# Reading a nanobody interface on a winged helix-turn-helix regulator, one change at a time

The surface covered here is mostly helical. Greasy side chains sit in its middle, with positive and negative charges around them and a short loop at one edge. It belongs to a winged helix-turn-helix transcriptional regulator from a Patescibacteria bacterium, a member of a fold family best known for binding DNA. The binder is a nanobody, a single antibody domain that reaches its target mainly through three loops, CDR1 to CDR3.

Structures and outcomes alike are computed, not measured: each result is a predicted shift in binding, and whether any of these designs really binds is unknown.

Target sequence: MSKNTPKKIVEKVSAVLRNRNTYHLGLVQAKAYRMLKQQTTEALIHLDISTIEWAFLGLLYERPKAVRASVVAEDLGVEAPFVTLIIKKLKKRSLIELKEDAHDSRVKLLCLTSKGKQFVQSTEIHVREVMRPLVQGIDLSDLATYIAVLEQIIQNVQKRAVLDEK

Starting nanobody sequence: QVQLQESGGGLVQPGGSLRLSCAASGSISSSSFRGWYRQVPGKERELVATILNQDHTAFADSARGRFTISRGNAKNTVYLQMNNLKPEDTAVYYCWSFPLRSDSDGTWGQGTQVTVSS

The predicted pose of the binder on its target:
């Protein structure tokens, strides 16, 4: 009598995969997010910026041209009044500045100052040192796939929002 | 007003070591990034290492594991210990001070040449 016939092994593996339900996947994702956010917050505490403010600066750093505050709000997934508070704090520290749009003087565009660019460069390598052990044992290709999956989920949610507004 | 002065550069063979020093005149906030950039002629300055305090240091990938950075308690001196030097490390090394809570730009030293050649 065989304990592990080839058919039973395949059925056992298939049952395990089918038992991965939405509440378990949601819990794992939420826990990972909270733990990563805590680690990043600790890395930034001596720099007097929050994780969302760090993301704000990073978005500006990656862009060659000044951008509208509404674009940054959309990319961060936050409401406009909250972006206004971030702008006020970061301007007070001389990390960002506002410019007028060449085609419409009512439109204000955001960019990093020279100080802001230096701040991002120095801060990035400090945050990277905190993050390095957190991704130990994970191949770069798996991290790339993880990011692509998250981006596809975001697109799917946005696609549904457009259809619901008919 | 802060002024920075580097020392300790020179000519060294591959595999050798150098220790760079950066002395600061004037008042430097305890909440300042200090560190080192380097520049090869015709290229942009690149970040090599930063220190906020003795527990918060970071390095560019090219320097990681070979260089260490420290901050002297008195005299506001920052040190860069460079070990296992390679020809690719040949550059002018600039020390740097960046005040975190001031609207001033960062301050650069005059630079010190490091040459790694057989």
């Amino acid at each position: 009598m065989s304990k592990n016939t080839p058919k039973k092994i395949v059925e056992k593996v298939s049952a395990v995969l089918r038992n991965r339900n939405t509440y378990h996947l949601g819990l794992v994702q939420a826990k990972a997010y909270r733990m990563l956010k805590q680690q990043t917050t600790e890395a930034l505490i001596h720099l007097d910026i929050s994780t969302i403010e760090w993301a704000f600066l990073g978005l500006l750093y990656e862009r060659p041209k000044a951008v509208r505050a509404s674009v940054v709000a959309e990319d961060l997934g936050v409401e406009a009044p909250f972006v206004t508070l971030i702008i006020k704090k970061l301007k007070k520290r001389s990390l960002i500045e506002l410019k007028e749009d060449a085609h419409d003087s009512r439109v204000k565009l955001l960019c990093l100052t020279s100080k802001g660019k230096q701040f991002v460069q120095s801060t990035e390598i400090h945050v990277r040192e905190v993050m390095r052990p957190l991704v130990q044992g994970i191949d770069l290709s798996d991290l790339a796939t993880y990011i692509a999956v998250l981006e596809q989920i975001i697109q799917n949610v946005q696609k549904r929002a457009v259809l619901d507004e008919k | 007003q802060v002024q920075l002065q580097e020392s300790g550069g020179g000519l060294v063979q591959p595999g050798g070591s150098l220790r760079l020093s950066c002395a600061a005149s004037g008042s430097i906030s305890s909440s300042s990034f200090r560190g080192w950039y380097r520049q090869v002629p015709g290229k942009e300055r690149e970040l090599v290492a930063t220190i906020l305090n003795q527990d918060h240091t970071a390095f560019a990938d090219s320097a990681r594991g070979r260089f260490t950075i420290s901050r002297g308690n008195a005299k506001n001196t920052v040190y860069l210990q460079m070990n296992n030097l390679k020809p690719e490390d040949t550059a002018v090394y600039y020390c740097w001070s960046f005040p975190l809570r001031s609207d001033s730009d960062g301050t650069w030293g005059q630079g010190t040449q490091v040459t790694v050649s057989s």

Numbering simply counts along each chain, not by an antibody scheme.

In the starting model, the binder's F33, L52 and L100 gather around the target's L47, while its W96 and F98 lie along the helix carrying K115, Q118 and F119. The binder's T50 and A58 meet the target's I125 and H126. At the rim, the binder's D61 pairs with the target's R132, its R64 with E129, and its R101 with D48. Each variant below alters the best design so far, called the baseline.

## A58E

A58, in CDR2, is a small side chain resting against the target's I125 and H126. What happens when it becomes a longer, negatively charged glutamate?

The variant comes out far behind in the prediction, and the baseline stays. The model finds no reliable placement for E58, so there are no new contacts to read. A likely reason is that a bulky charge suits this snug, partly greasy spot poorly, especially with the target's own negative E129 nearby.

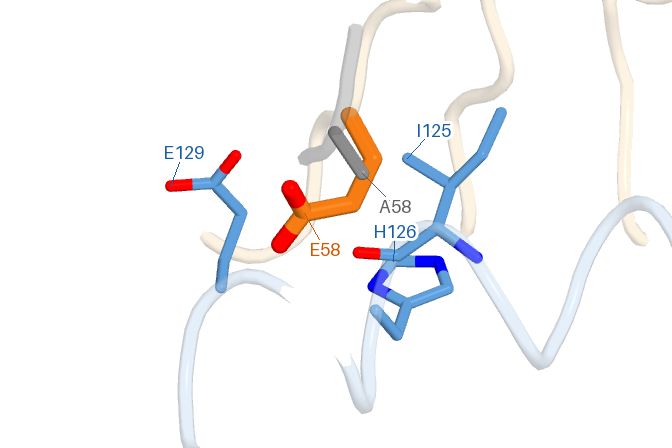
A58E in close-up, with the old side chain in gray, the new one in orange and the target's I125, H126 and E129 in blue. These views use one predicted model apiece and draw its polar contacts as dashes; the description keeps to bonds found in a majority of the models.

## L100A

L100, in CDR3, touches the target's L47 and F119, and its backbone hydrogen-bonds to R93. How much is lost if the side chain shrinks to alanine?

In the prediction the two designs come out about level, so the baseline is kept. A100 still touches F119 and keeps the backbone bond to R93, while the binder's neighboring R101 now leans on the target's L47. The smaller side chain probably costs little because that bond belongs to the backbone and R101 covers some of the gap.

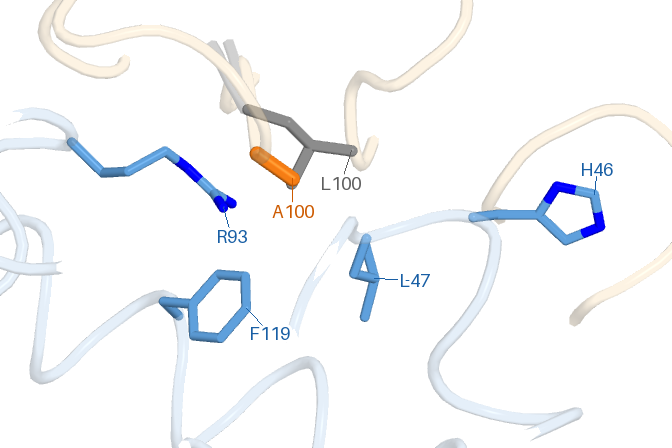
L100A in close-up, beside the target's H46, L47, R93 and F119.

## F98W

F98, in CDR3, lies against the target's K115, Q118 and F119. Does tryptophan, a larger aromatic, do the same job?

Far behind is where this variant comes out in the prediction, and the baseline does not move. W98 has no dependable position in the model. Both residues are aromatic, so the added size is the likelier problem.

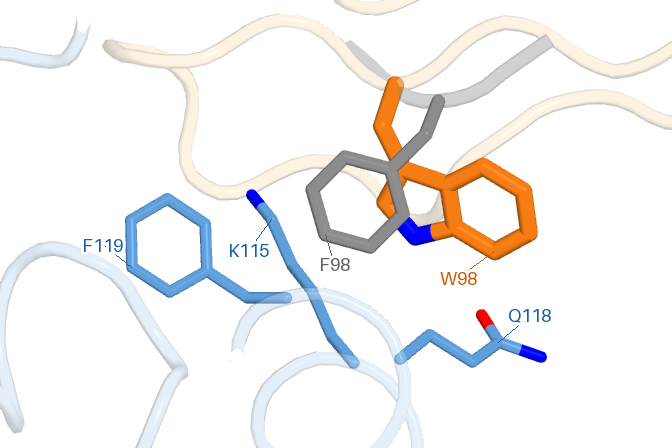
F98W in close-up, beside the target's K115, Q118 and F119.

## F98P + S102F

Two CDR3 changes arrive together: F98, with the contacts just described, becomes proline, and S102, whose backbone hydrogen-bonds to the target's K115, becomes phenylalanine. Can the loop absorb both?

The prediction puts the pair far behind, leaving the baseline as it was. Neither new residue is placed with any confidence. Proline stiffens a backbone and phenylalanine adds bulk, so either could disturb the loop; the pair cannot say which matters more.

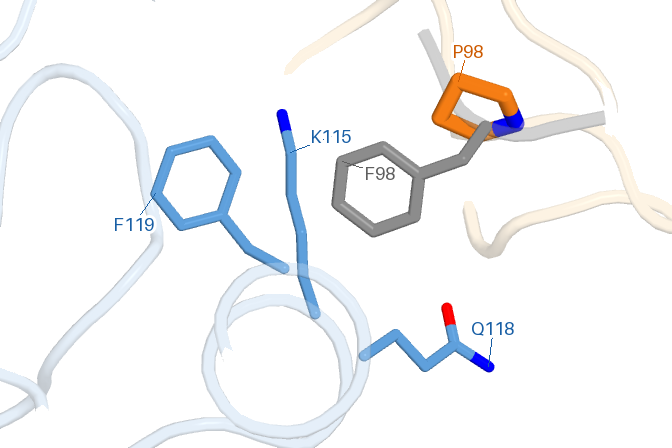
F98P in close-up, laid onto the earlier design's pose, beside the target's K115, Q118 and F119.

## A58L + S104T

A58 returns, this time becoming leucine, which is larger but uncharged. With it S104, a CDR3 residue that only grazes the target's K115, becomes threonine. Is grease welcome where the target offers I125?

This variant also comes out far behind in the prediction, and the baseline holds. The model gives no trustworthy position for either residue. Excess size at 58 would fit this result as well as that of A58E, though S104T was changed too and its share is unknown.

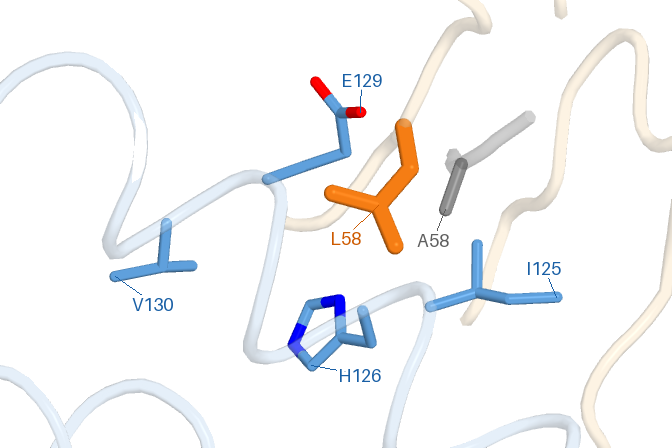
A58L in close-up, beside the target's I125, H126, E129 and V130.

## T50Y

T50, in CDR2, touches the target's S122 and I125 and hydrogen-bonds to H126. Would a large aromatic tyrosine, which also carries a hydroxyl, serve better?

It comes out far behind in the prediction, so T50 remains in the baseline. Y50 cannot be placed reliably. Since tyrosine keeps a hydroxyl, its bulk is the more plausible fault.

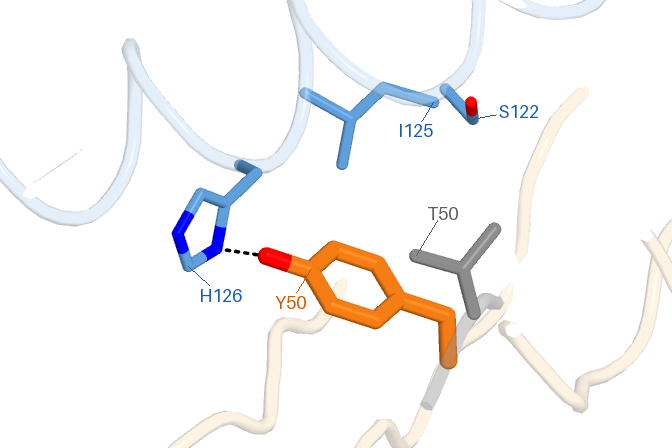
T50Y in close-up, beside the target's S122, I125 and H126.

## H56G

H56, in CDR2, lightly brushes the target's H46 and H126. Does anything depend on it, or will glycine, with no side chain, do?

The prediction has the two about level, and the baseline keeps H56. G56 still brushes H126, but the binder's F33 and A58 lose their contact with that residue and T50 loses its hydrogen bond there. Those losses would suggest a poorer result, so the contacts do not explain the tie.

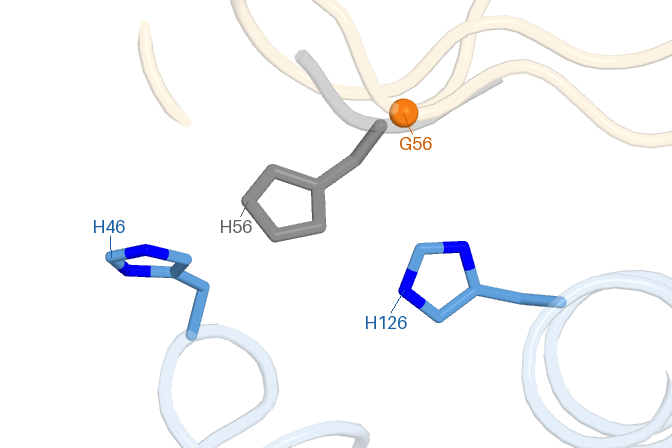
H56G in close-up, beside the target's H46 and H126.

## L52G + L100D

L52, in CDR2, rests on the target's L47, and L100 touches L47 and F119 while its backbone bonds to R93. What if L52 becomes glycine and L100 becomes aspartate?

The double variant comes out far behind in the prediction; the baseline is unchanged. No convincing position emerges for either residue. Together the changes strip greasy surface from around the target's L47 and add a negative charge, a plausible cause, but the blame cannot be divided between them.

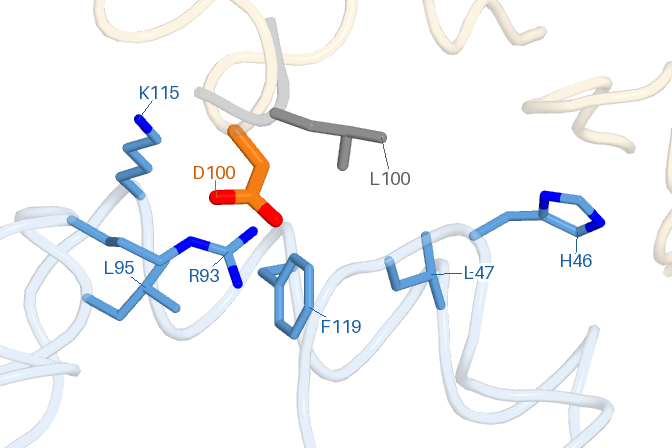
L100D in close-up, laid onto the earlier design's pose, beside the target's H46, L47, R93, L95, K115 and F119.

## F33S + L52F

F33, in CDR1, touches the target's L47, S122 and H126, and L52 shares L47 with it. Can the aromatic ring move across, with F33 becoming serine and L52 becoming phenylalanine?

Again the prediction places the variant far behind, and the baseline carries on. Neither S33 nor F52 settles into a credible position. Grease lost at 33 and bulk added at 52 are both possible reasons, and only separate variants could tell them apart.

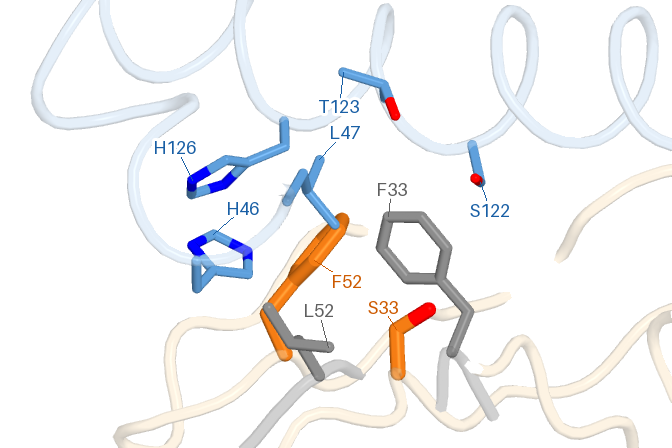
F33S and L52F in close-up, beside the target's H46, L47, S122, T123 and H126.

## F98V

F98 still lies against the target's K115, Q118 and F119. What follows from trimming it to valine, smaller and not aromatic?

This variant comes out ahead in the prediction and becomes the new baseline. V98 itself touches only K115, but the backbones of the binder's P99 and D103 gain hydrogen bonds to the target's K115 and S94. Perhaps a slimmer side chain lets the loop settle closer, which would also fit the poor showing of F98W.

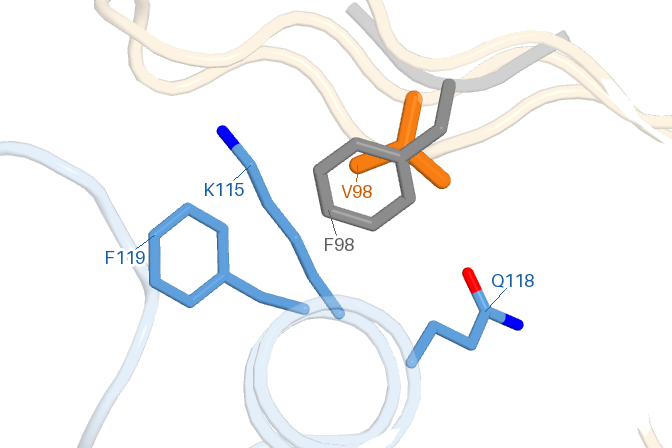
F98V in close-up, beside the target's K115, Q118 and F119.

## T50S + L100V

With V98 in place, two more trims come together. T50, which touches S122 and I125 and bonds to H126, becomes serine; L100, which touches L47 and F119 and bonds to R93 through its backbone, becomes valine. Do they help?

The pair comes out ahead in the prediction, and both changes join the baseline. S50 hydrogen-bonds to the target's S122 and H126, while V100 keeps all the contacts of L100. The added bond at 50 is one possible reason, but the result belongs to the pair.

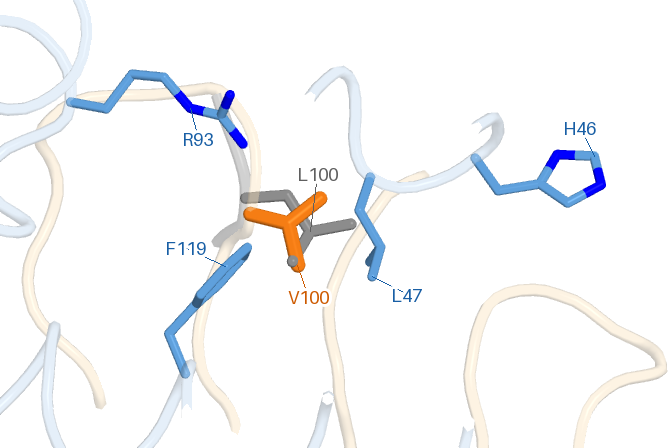
L100V in close-up, beside the target's H46, L47, R93 and F119.

## V98L

V98 now touches only the target's K115. Is there room to grow back a little, to leucine?

Leucine comes out ahead in the prediction and enters the baseline. L98 reaches K115, Q118 and F119, though the binder's F33 loses touch with T123 and V100 with F119. A middling, flexible greasy side chain probably recovers the contacts of phenylalanine without its aromatic bulk.

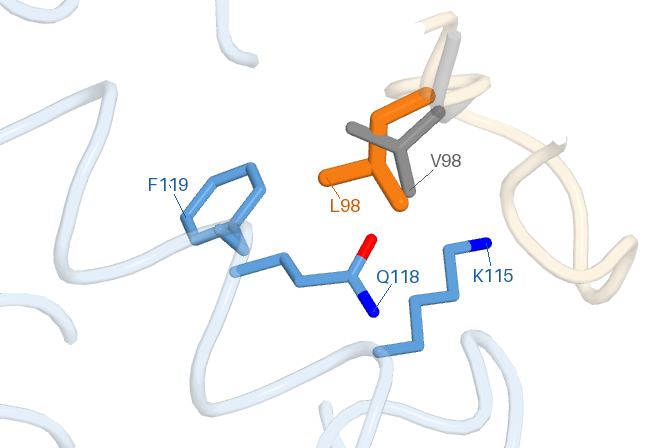
V98L in close-up, beside the target's K115, Q118 and F119.

## R101Y

R101, in CDR3, forms a salt bridge with the target's D48. Can an uncharged tyrosine replace it?

The variant is about level in the prediction, so R101 stays in the baseline. Y101 hydrogen-bonds to the backbone of the target's H46 and lies against L47 and D48. These new contacts may roughly repay the lost charge pairing.

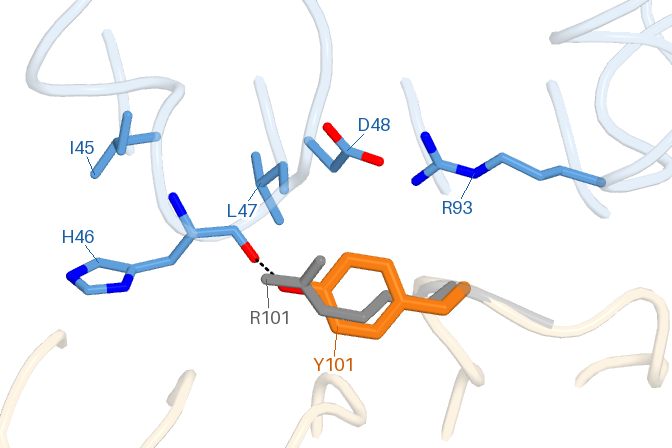
R101Y in close-up, beside the target's I45, H46, L47, D48 and R93.

## S50T + A58G

S50 hydrogen-bonds to the target's S122 and H126, and A58 rests on I125 and H126. What if S50 goes back to threonine while A58 shrinks to glycine?

The pair comes out behind in the prediction, and the baseline keeps S50 and A58. T50 touches S122 but makes no hydrogen bond, and G58 merely skims I125 and E129. The binder's H56 gains contact with H126, while F33 loses F119. Fewer bonds and less greasy contact could explain the drop, in unknown shares.

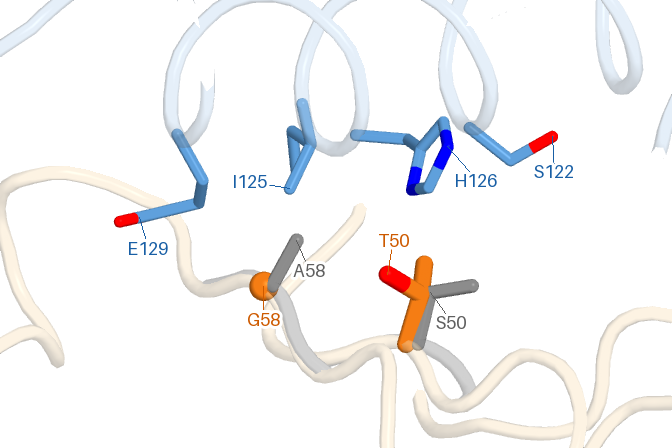
S50T and A58G in close-up, beside the target's S122, I125, H126 and E129.

## D103N

D103, in CDR3, hydrogen-bonds to the target's S94 through its backbone. Does its negative charge matter, or will neutral asparagine do?

Nothing much separates the two in the prediction, and D103 stays. N103 keeps the backbone bond and touches R93; V100 regains F119, but R101 loses its salt bridge with D48. The kept bond does not rely on the side chain, which may be why the swap is tolerated.

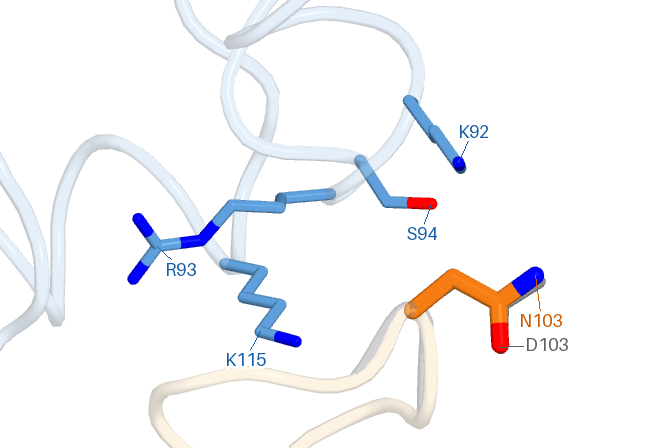
D103N in close-up, beside the target's K92, R93, S94 and K115.

## F59Y

F59, in CDR2, just skims the target's I125 and E129. Does adding a hydroxyl, to make tyrosine, change anything?

It comes out about level in the prediction, and the baseline keeps F59. Y59 skims the same two residues, and the hydroxyl finds no new partner, which suits a result this flat.

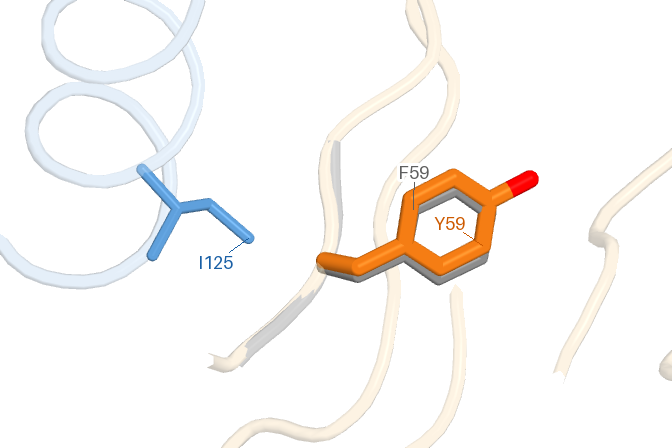
F59Y in close-up, beside the target's I125.

## The best design

The best design overall is the baseline after V98L. It carries T50S, F98L and L100V relative to the start, and comes out far ahead of it in the prediction.

Final nanobody sequence: QVQLQESGGGLVQPGGSLRLSCAASGSISSSSFRGWYRQVPGKERELVASILNQDHTAFADSARGRFTISRGNAKNTVYLQMNNLKPEDTAVYYCWSLPVRSDSDGTWGQGTQVTVSS

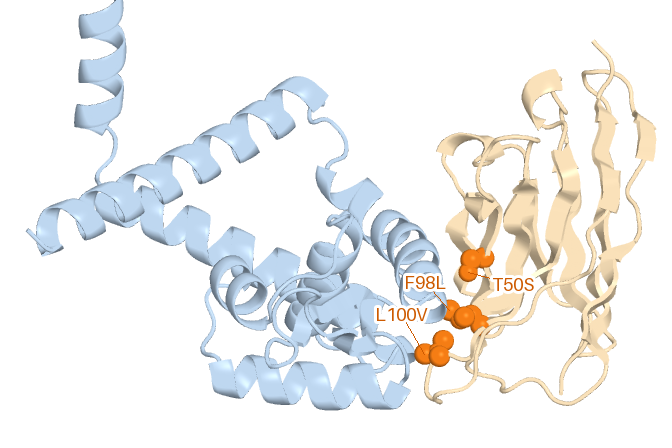
The whole final complex, with the target in pale blue, the binder in pale orange and the side chains that differ from the start as orange spheres.

## What this target wants from a binder

The predictions favor a mid-sized greasy side chain at 98, against the target's K115, Q118 and F119: leucine over valine, and valine over phenylalanine. Tryptophan there is best avoided, and proline is doubtful, having been tried only alongside S102F.

At 50 and 58, facing the target's S122, I125 and H126, they favor small residues. Serine at 50 looks good and tyrosine poor; serine's edge over threonine is less certain, because both comparisons involve a second change. Alanine suits 58, where glutamate fares badly, as does leucine in a pair.

Around the target's L47, valine or leucine works at 100, and alanine was tolerated in the starting design. Keeping F33 and L52 greasy looks prudent, though they were altered only in pairs. Positions 56, 59, 101 and 103 accept the single changes tried. The charge pairs of D61 and R64 with the target's arginines and glutamate look worth keeping, but remain untested.